The target was Gb|AAF24581.1, a protein from Magnoliopsida.

Target sequence: MATASFRWILQLHRDVPKAARFYAQGLDFSVNVVTLRWAELHSGPIKLALMQSPSNHVAEKGYSSLLSFTVTDINTTVTKLMALGAELDGTIKYEIHGKVAAMKCPDGYMLGLYEAA

Starting minibinder sequence: GPPRLFIVNVFVREPEKAEKIKEEARRIFGDKVSIIVRNIETDEPLEQEISYELIAGVDPEKLVSKIDSEKYETDVIISKEYVFISIEER

All structures and binding effects described here were computed rather than measured, and would need to be confirmed by experiment.

## Design 1: E44Q

The change E44Q was predicted to leave binding about the same, so the starting binder remained the parent sequence, the best so far and the basis for the next change. Glu44, in a binder loop, had only grazed the target's His97, and Gln44 made no lasting contact. Removing a charge this peripheral apparently mattered little.

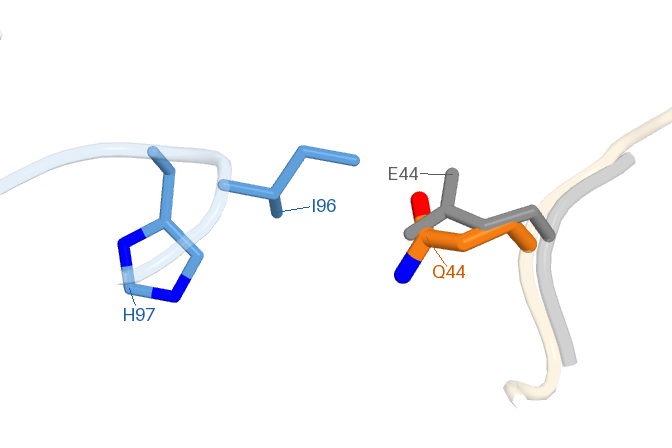
E44Q is shown near target Ile96 and His97, with the old side chain in gray, the new one in orange and the target's residues in blue. These views use one predicted model apiece and draw its polar contacts as dashes; the text goes by what most predictions agree on, which may be fewer bonds.

## Design 2: I40W+E41Q

Together, I40W+E41Q were predicted to weaken binding and were not kept. Binder loop residues Ile40 and Glu41 had hydrogen-bonded through their backbones to target Arg37. Such bonds can survive a side-chain swap, but only if the loop holds its shape. The variant could not be placed reliably on the target, so a distorted loop was only a possibility, and neither change could be singled out.

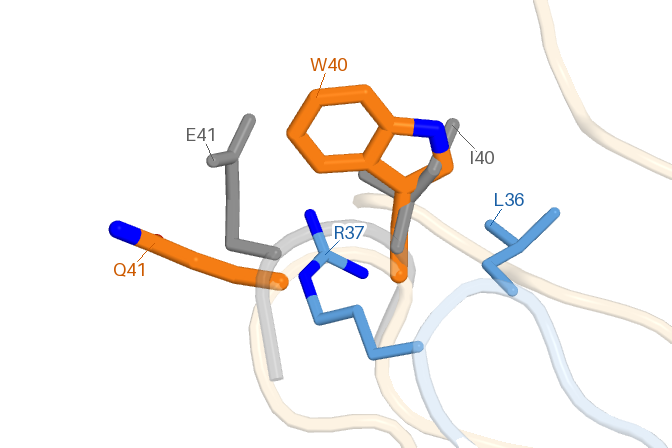
I40W+E41Q is shown with target Leu36 and Arg37.

## Design 3: D75S

Predicted binding weakened with D75S, and the parent sequence stood. Asp75, on the binder's fourth strand, had formed a salt bridge with Arg21 in a target helix. Serine is shorter and uncharged, so it probably gave up that attraction with little in return, although the modelled complex was too uncertain to show this.

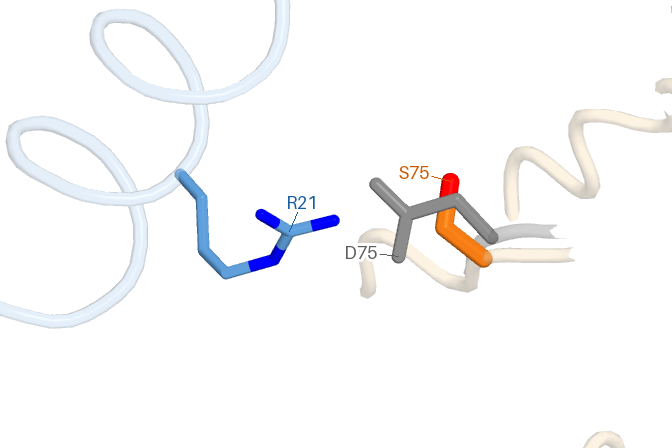
D75S is shown beside target Arg21.

## Design 4: T42Y

T42Y was predicted to weaken binding greatly and was discarded. The binder's Thr42 had only brushed target Arg37, so its own contact did not explain the loss, and no dependable arrangement emerged for the variant. Its loop neighbours on both sides bonded to Arg37, however, and a bulky ring between them may have disturbed their geometry.

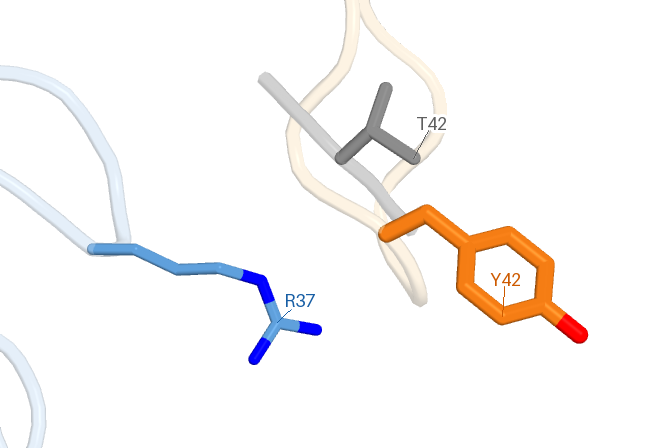
T42Y is shown beside target Arg37.

## Design 5: Y82K

Y82K was predicted to strengthen binding, and this design became the parent sequence. On the binder's fifth strand, Tyr82 had rested against target Asn32, whereas Lys82 hydrogen-bonded to both the side chain and the backbone of that residue. Lysine's flexible chain ends in a hydrogen-bond donor, which plausibly reached these oxygen atoms more easily than a rigid tyrosine could.

The adjoining binder loop also adjusted. Lys80 now lay against target Asp28 and bonded to its backbone, while Ser79 lost its hydrogen bond to the backbone of target Val31.

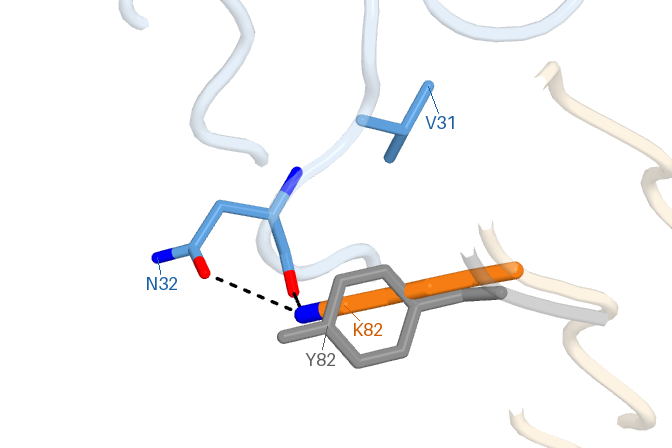
Y82K is shown with target Val31 and Asn32.

## Design 6: D75E

D75E made no clear difference to predicted binding and was not carried forward. The binder's Glu75 preserved the salt bridge to target Arg21 and also reached target Pro17. Elsewhere, binder Glu61 gained a salt bridge to the same arginine, and the backbone of binder Ile78 bonded to target Gln25. These additions brought no evident benefit, a reminder that extra contacts in a model need not make a better design.

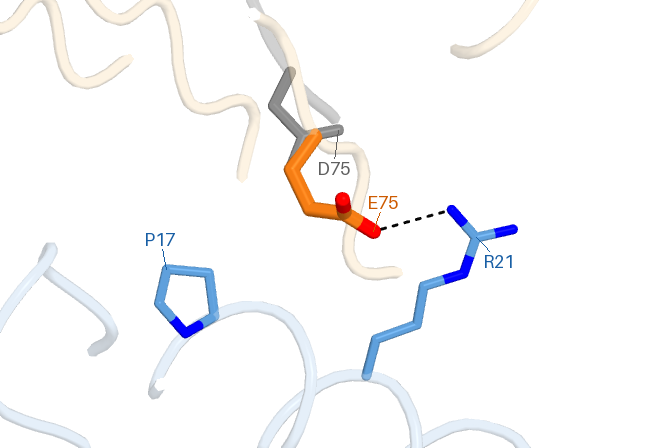
D75E is shown with target Pro17 and Arg21.

## Design 7: S86L

With S86L, binding was predicted to strengthen, and the change joined Y82K in the parent sequence. Ser86, on the binder's fifth strand, had made only glancing contact with target Leu36. Leu86 instead packed against Pro17 in the target helix. A proline ring offers a nonpolar surface, and covering it with a larger hydrophobic side chain was the likely source of the gain.

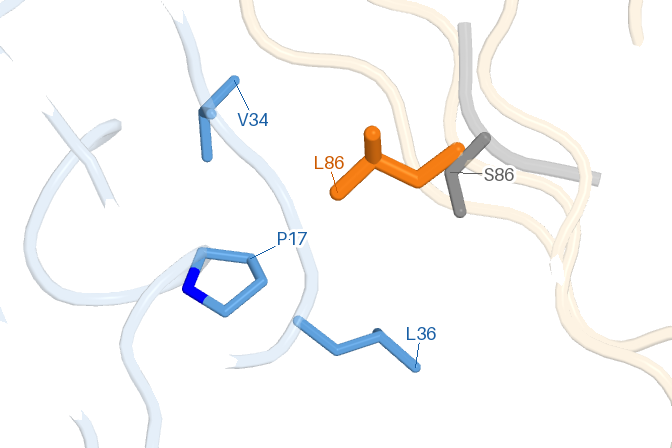
S86L is shown with target Pro17, Val34 and Leu36.

## Design 8: E41Y+K82Y

The pair E41Y+K82Y was predicted to weaken binding sharply and was dropped. In the binder loop, Tyr41 retained the backbone hydrogen bond that Glu41 had made to target Arg37. Restoring the binder's Tyr82, however, replaced the hydrogen bonds to target Asn32 with faint contact at Val31 and Asn32. That loss agreed with design 5, but E41Y was never tested alone and may have contributed too.

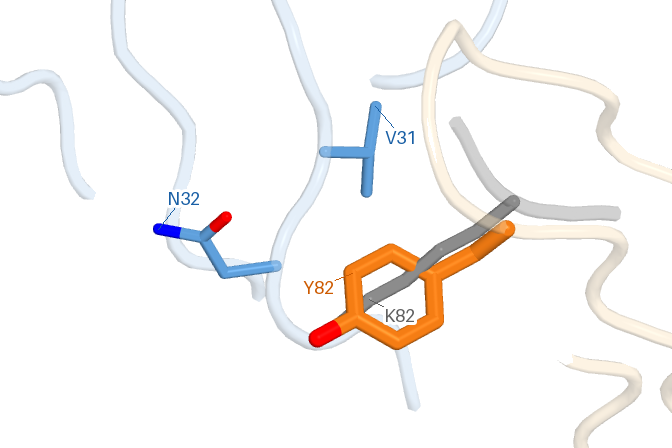
K82Y is shown with target Val31 and Asn32.

## Design 9: E47A+A56S

Predicted binding was essentially unchanged by E47A+A56S, and the parent sequence stayed as it was. Binder position 47 lay on the third strand and position 56 in a loop. Neither held a steady contact with the target before or after, which fitted the neutral result.

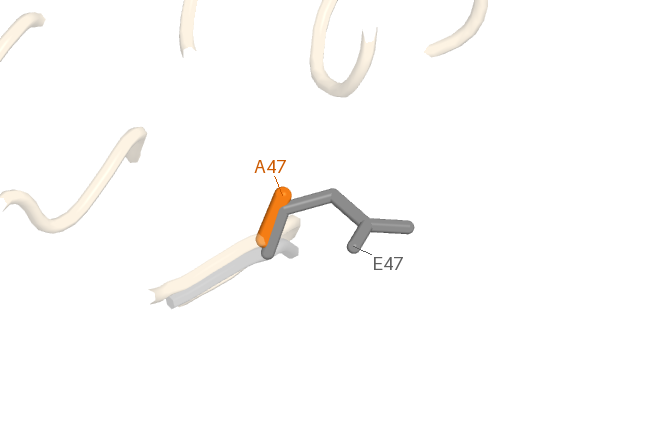
E47A is shown, with no target residue close enough to be drawn.

## Design 10: I78Q+S79I

Combining I78Q+S79I was predicted to weaken binding greatly, so neither change was kept. Ile78, on the binder's fourth strand, had skimmed target Ala24 and Gln25, and Gln78 made a backbone hydrogen bond to Gln25. In the following binder loop, Ile79 lay against target Val31, as Ser79 had.

The losses appeared nearby. Binder Lys80 lost its hold on target Asp28, and binder Lys82 exchanged its bond to the backbone of target Asn32 for one to the backbone of Val31. The pair may have shifted this loop at the expense of its neighbours' contacts.

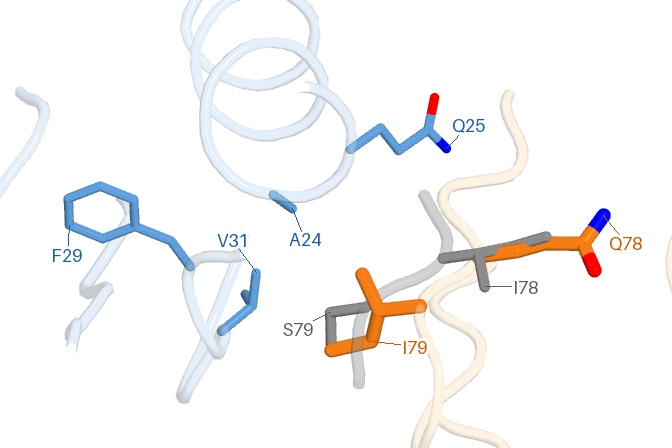
I78Q+S79I is shown with target Ala24, Gln25, Phe29 and Val31.

## Design 11: D43W

D43W was predicted to weaken binding severely and was set aside. From its binder loop, Asp43 had nestled against target Thr35, Leu36 and Arg37. It hydrogen-bonded to Thr35 and to the backbones of Leu36 and Arg37, and formed a salt bridge with Arg37. A compact carboxylate suits a loop that presents hydrogen-bond donors beside a positive charge. Large, uncharged tryptophan presumably could not fill that role, though the variant's placement was too doubtful to inspect.

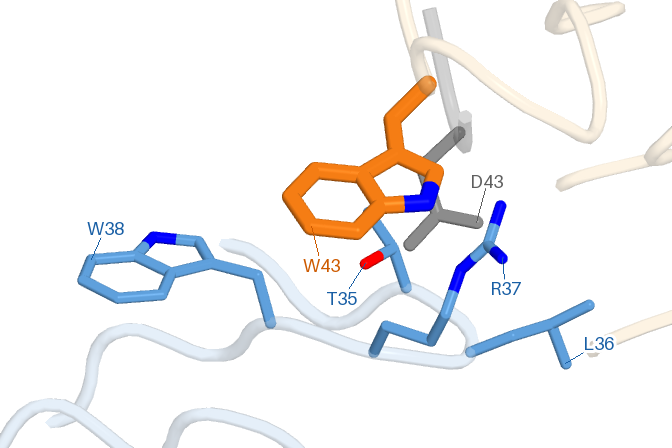
D43W is shown with target Thr35, Leu36, Arg37 and Trp38.

## Design 12: F11R

Binding was predicted to become much weaker with F11R, which was not retained. Phe11, on the binder's first strand, had packed against target Thr35 and Leu36. The arginine variant gave no trustworthy model of the complex. A likely reason was that a charged group is costly to bury against largely nonpolar surfaces that suit an aromatic ring.

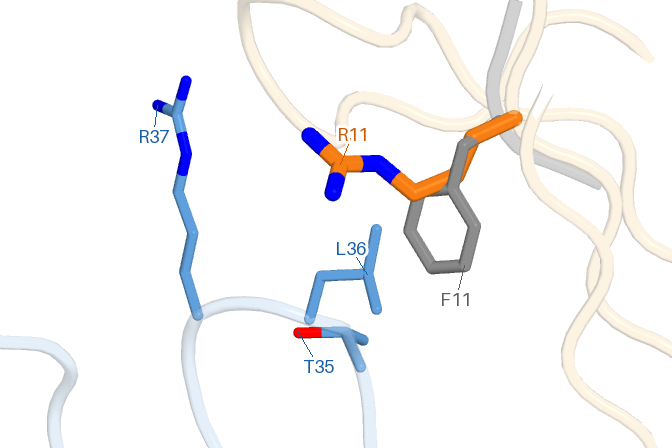
F11R is shown with target Thr35, Leu36 and Arg37.

## Design 13: D75L+E88V

The pair D75L+E88V was predicted to strengthen binding, and both changes entered the parent sequence. The binder's Leu75 gave up the salt bridge to target Arg21 and packed against Pro17, Lys18 and Arg21 of the helix. On the binder's fifth strand, Val88 lay against target Leu36, as Glu88 had. Binder Ile77 also gained contact with target Ala20, while binder Phe84 lost contact with target Asn32.

Lysine and arginine have long hydrocarbon stems, so a charged helix can still accept a nonpolar partner. Leucine may thus have compensated for the missing salt bridge where serine had not, and valine may have suited Leu36 better than an acid did. Neither change was tested alone, so the credit could not be divided.

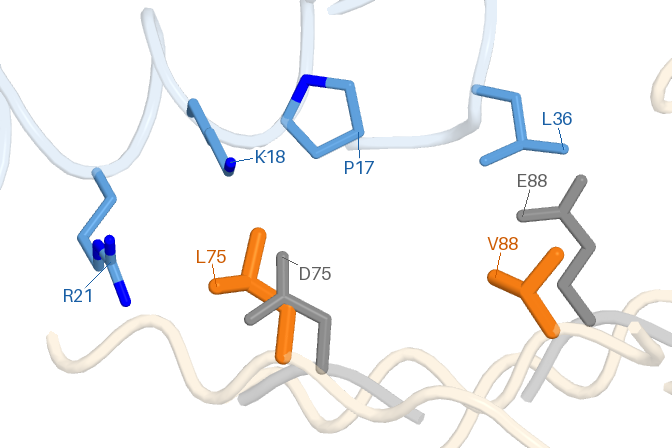
D75L+E88V is shown with target Pro17, Lys18, Arg21 and Leu36.

## Design 14: D43N+S79E

D43N+S79E was predicted to weaken binding greatly, leaving the parent sequence in place. The binder's Asn43 still touched and hydrogen-bonded to target Thr35, but lost the contacts with Leu36 and Arg37, including the salt bridge. Binder Glu79 kept serine's packing against target Ser30 and Val31 and, like binder Lys82, gained a bond to the Val31 backbone.

Elsewhere, binder Asn9 and Lys80 lost their bonds to the backbones of target Val34 and Asp28, respectively, and binder Ile77 parted from target Ala20. Since asparagine nearly matches aspartate in size, the result suggested that charge mattered at position 43, although S79E may have shared the blame.

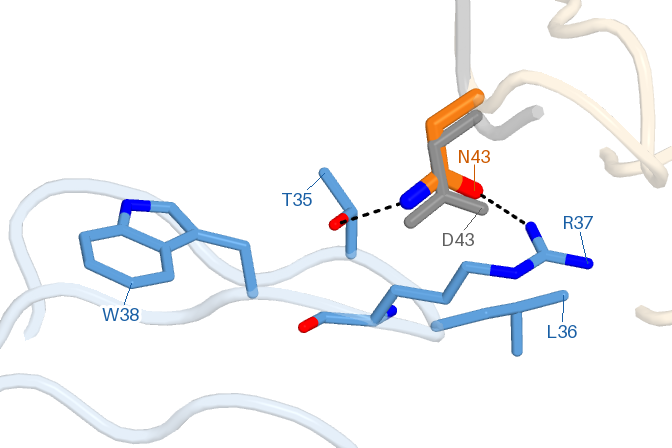
D43N is shown with target Thr35, Leu36, Arg37 and Trp38.

## Design 15: D43L

On its own, D43L was predicted to weaken binding and was not adopted. The binder's Leu43 packed against target Leu36 and Arg37 but made none of aspartate's polar interactions. Binder Ile40 gained contact with target Leu36, and binder Lys82 lost its bond to the side chain of target Asn32. Nonpolar packing may have offered partial compensation, which would explain why leucine cost less than the bulkier tryptophan.

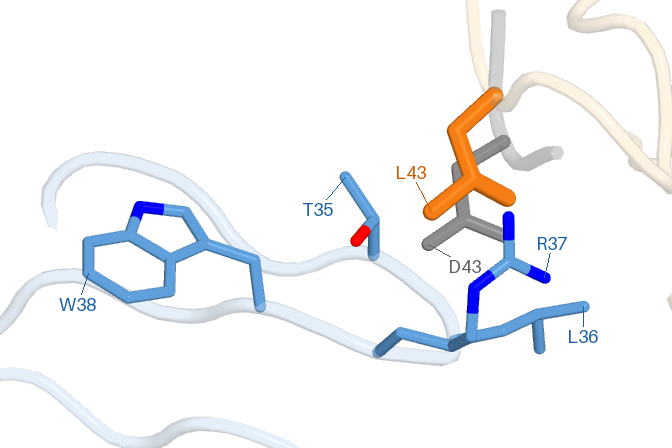
D43L is shown with target Thr35, Leu36, Arg37 and Trp38.

## Design 16: D43L+V76K

For D43L+V76K, the prediction was much weaker binding, and the pair was discarded. Val76, on the binder's fourth strand, had only lightly touched target Arg21 and Gln25, and the variant found no convincing position on the target. Because D43L alone had done less harm, V76K appeared to add a penalty in this background. Those light contacts did not explain it, but valine favors strands, and replacing it may have unsettled this one.

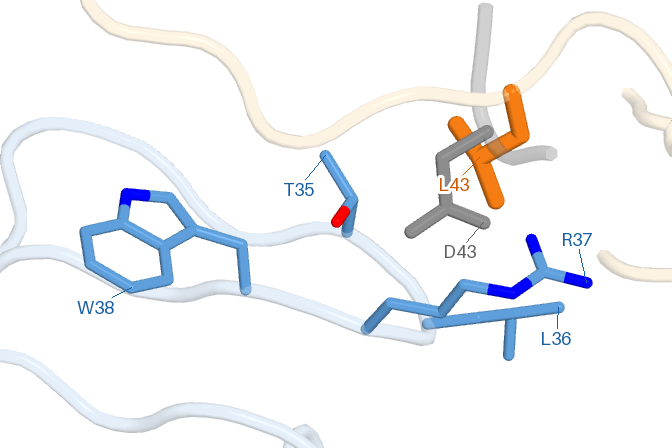
D43L is shown beside the target's Thr35, Leu36, Arg37 and Trp38.

## Design 17: K82L

K82L was predicted to weaken binding, so lysine stayed. The binder's Leu82 packed against target Asn32, but its side chain could not make lysine's hydrogen bonds. Tyrosine and leucine had now both merely touched this asparagine and both fared worse, supporting the inference that polar bonding mattered here.

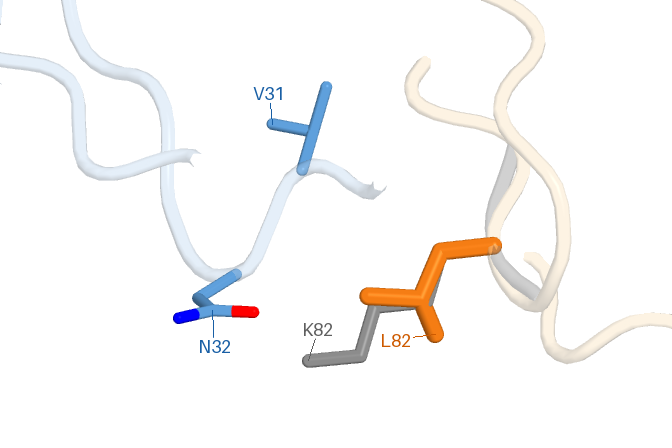
K82L is shown with target Val31 and Asn32.

## The best design

Design 13, carrying D75L+Y82K+S86L+E88V, was the best overall. It was predicted to bind far more strongly than the starting binder, and its interface was modelled with confidence.

Final sequence: GPPRLFIVNVFVREPEKAEKIKEEARRIFGDKVSIIVRNIETDEPLEQEISYELIAGVDPEKLVSKIDSEKYETLVIISKEKVFILIVER

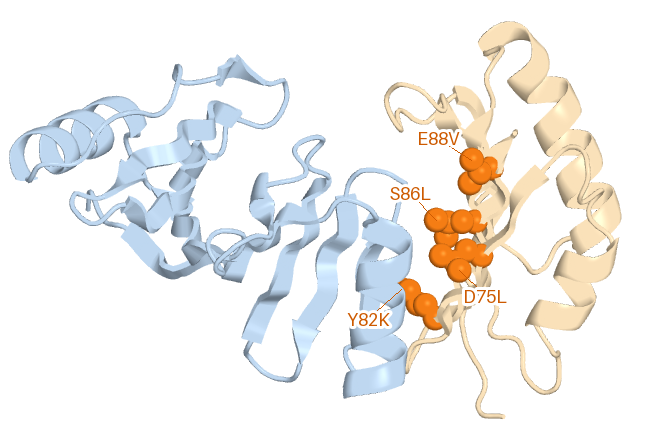
The whole final complex is shown with the target in pale blue, the binder in pale orange and the side chains that differ from the start as orange spheres.

## What the predictions favored

At the target loop from Thr35 to Arg37, the predictions favored a small, negatively charged Asp43 on the binder and a nonpolar Phe11. Backbone hydrogen bonds from binder Ile40 and Glu41 to target Arg37 supported this patch, as did binder Arg38 lying against target Thr35.

Across the target helix and neighbouring strand, they favored hydrophobic binder side chains. Leu75, Ile77 and Leu86 gathered around target Pro17, Phe84 covered target Val31, Val33 and Val34, and Val88 met target Leu36. Polar target groups suited hydrogen-bond donors, especially binder Lys82 at target Asn32, along with binder Asn9 and Lys80 at the backbones of target Val34 and Asp28. For positions never varied, these roles rested on modelled contacts alone.

The predictions argued against replacing binder Asp43 or Lys82, putting arginine at position 11, or shrinking position 75 to serine. They also called for caution at binder positions 40 to 42, 76, 78 and 79, where bulkier or chemically different side chains accompanied weaker predicted binding, even when the original residue had hardly touched the target.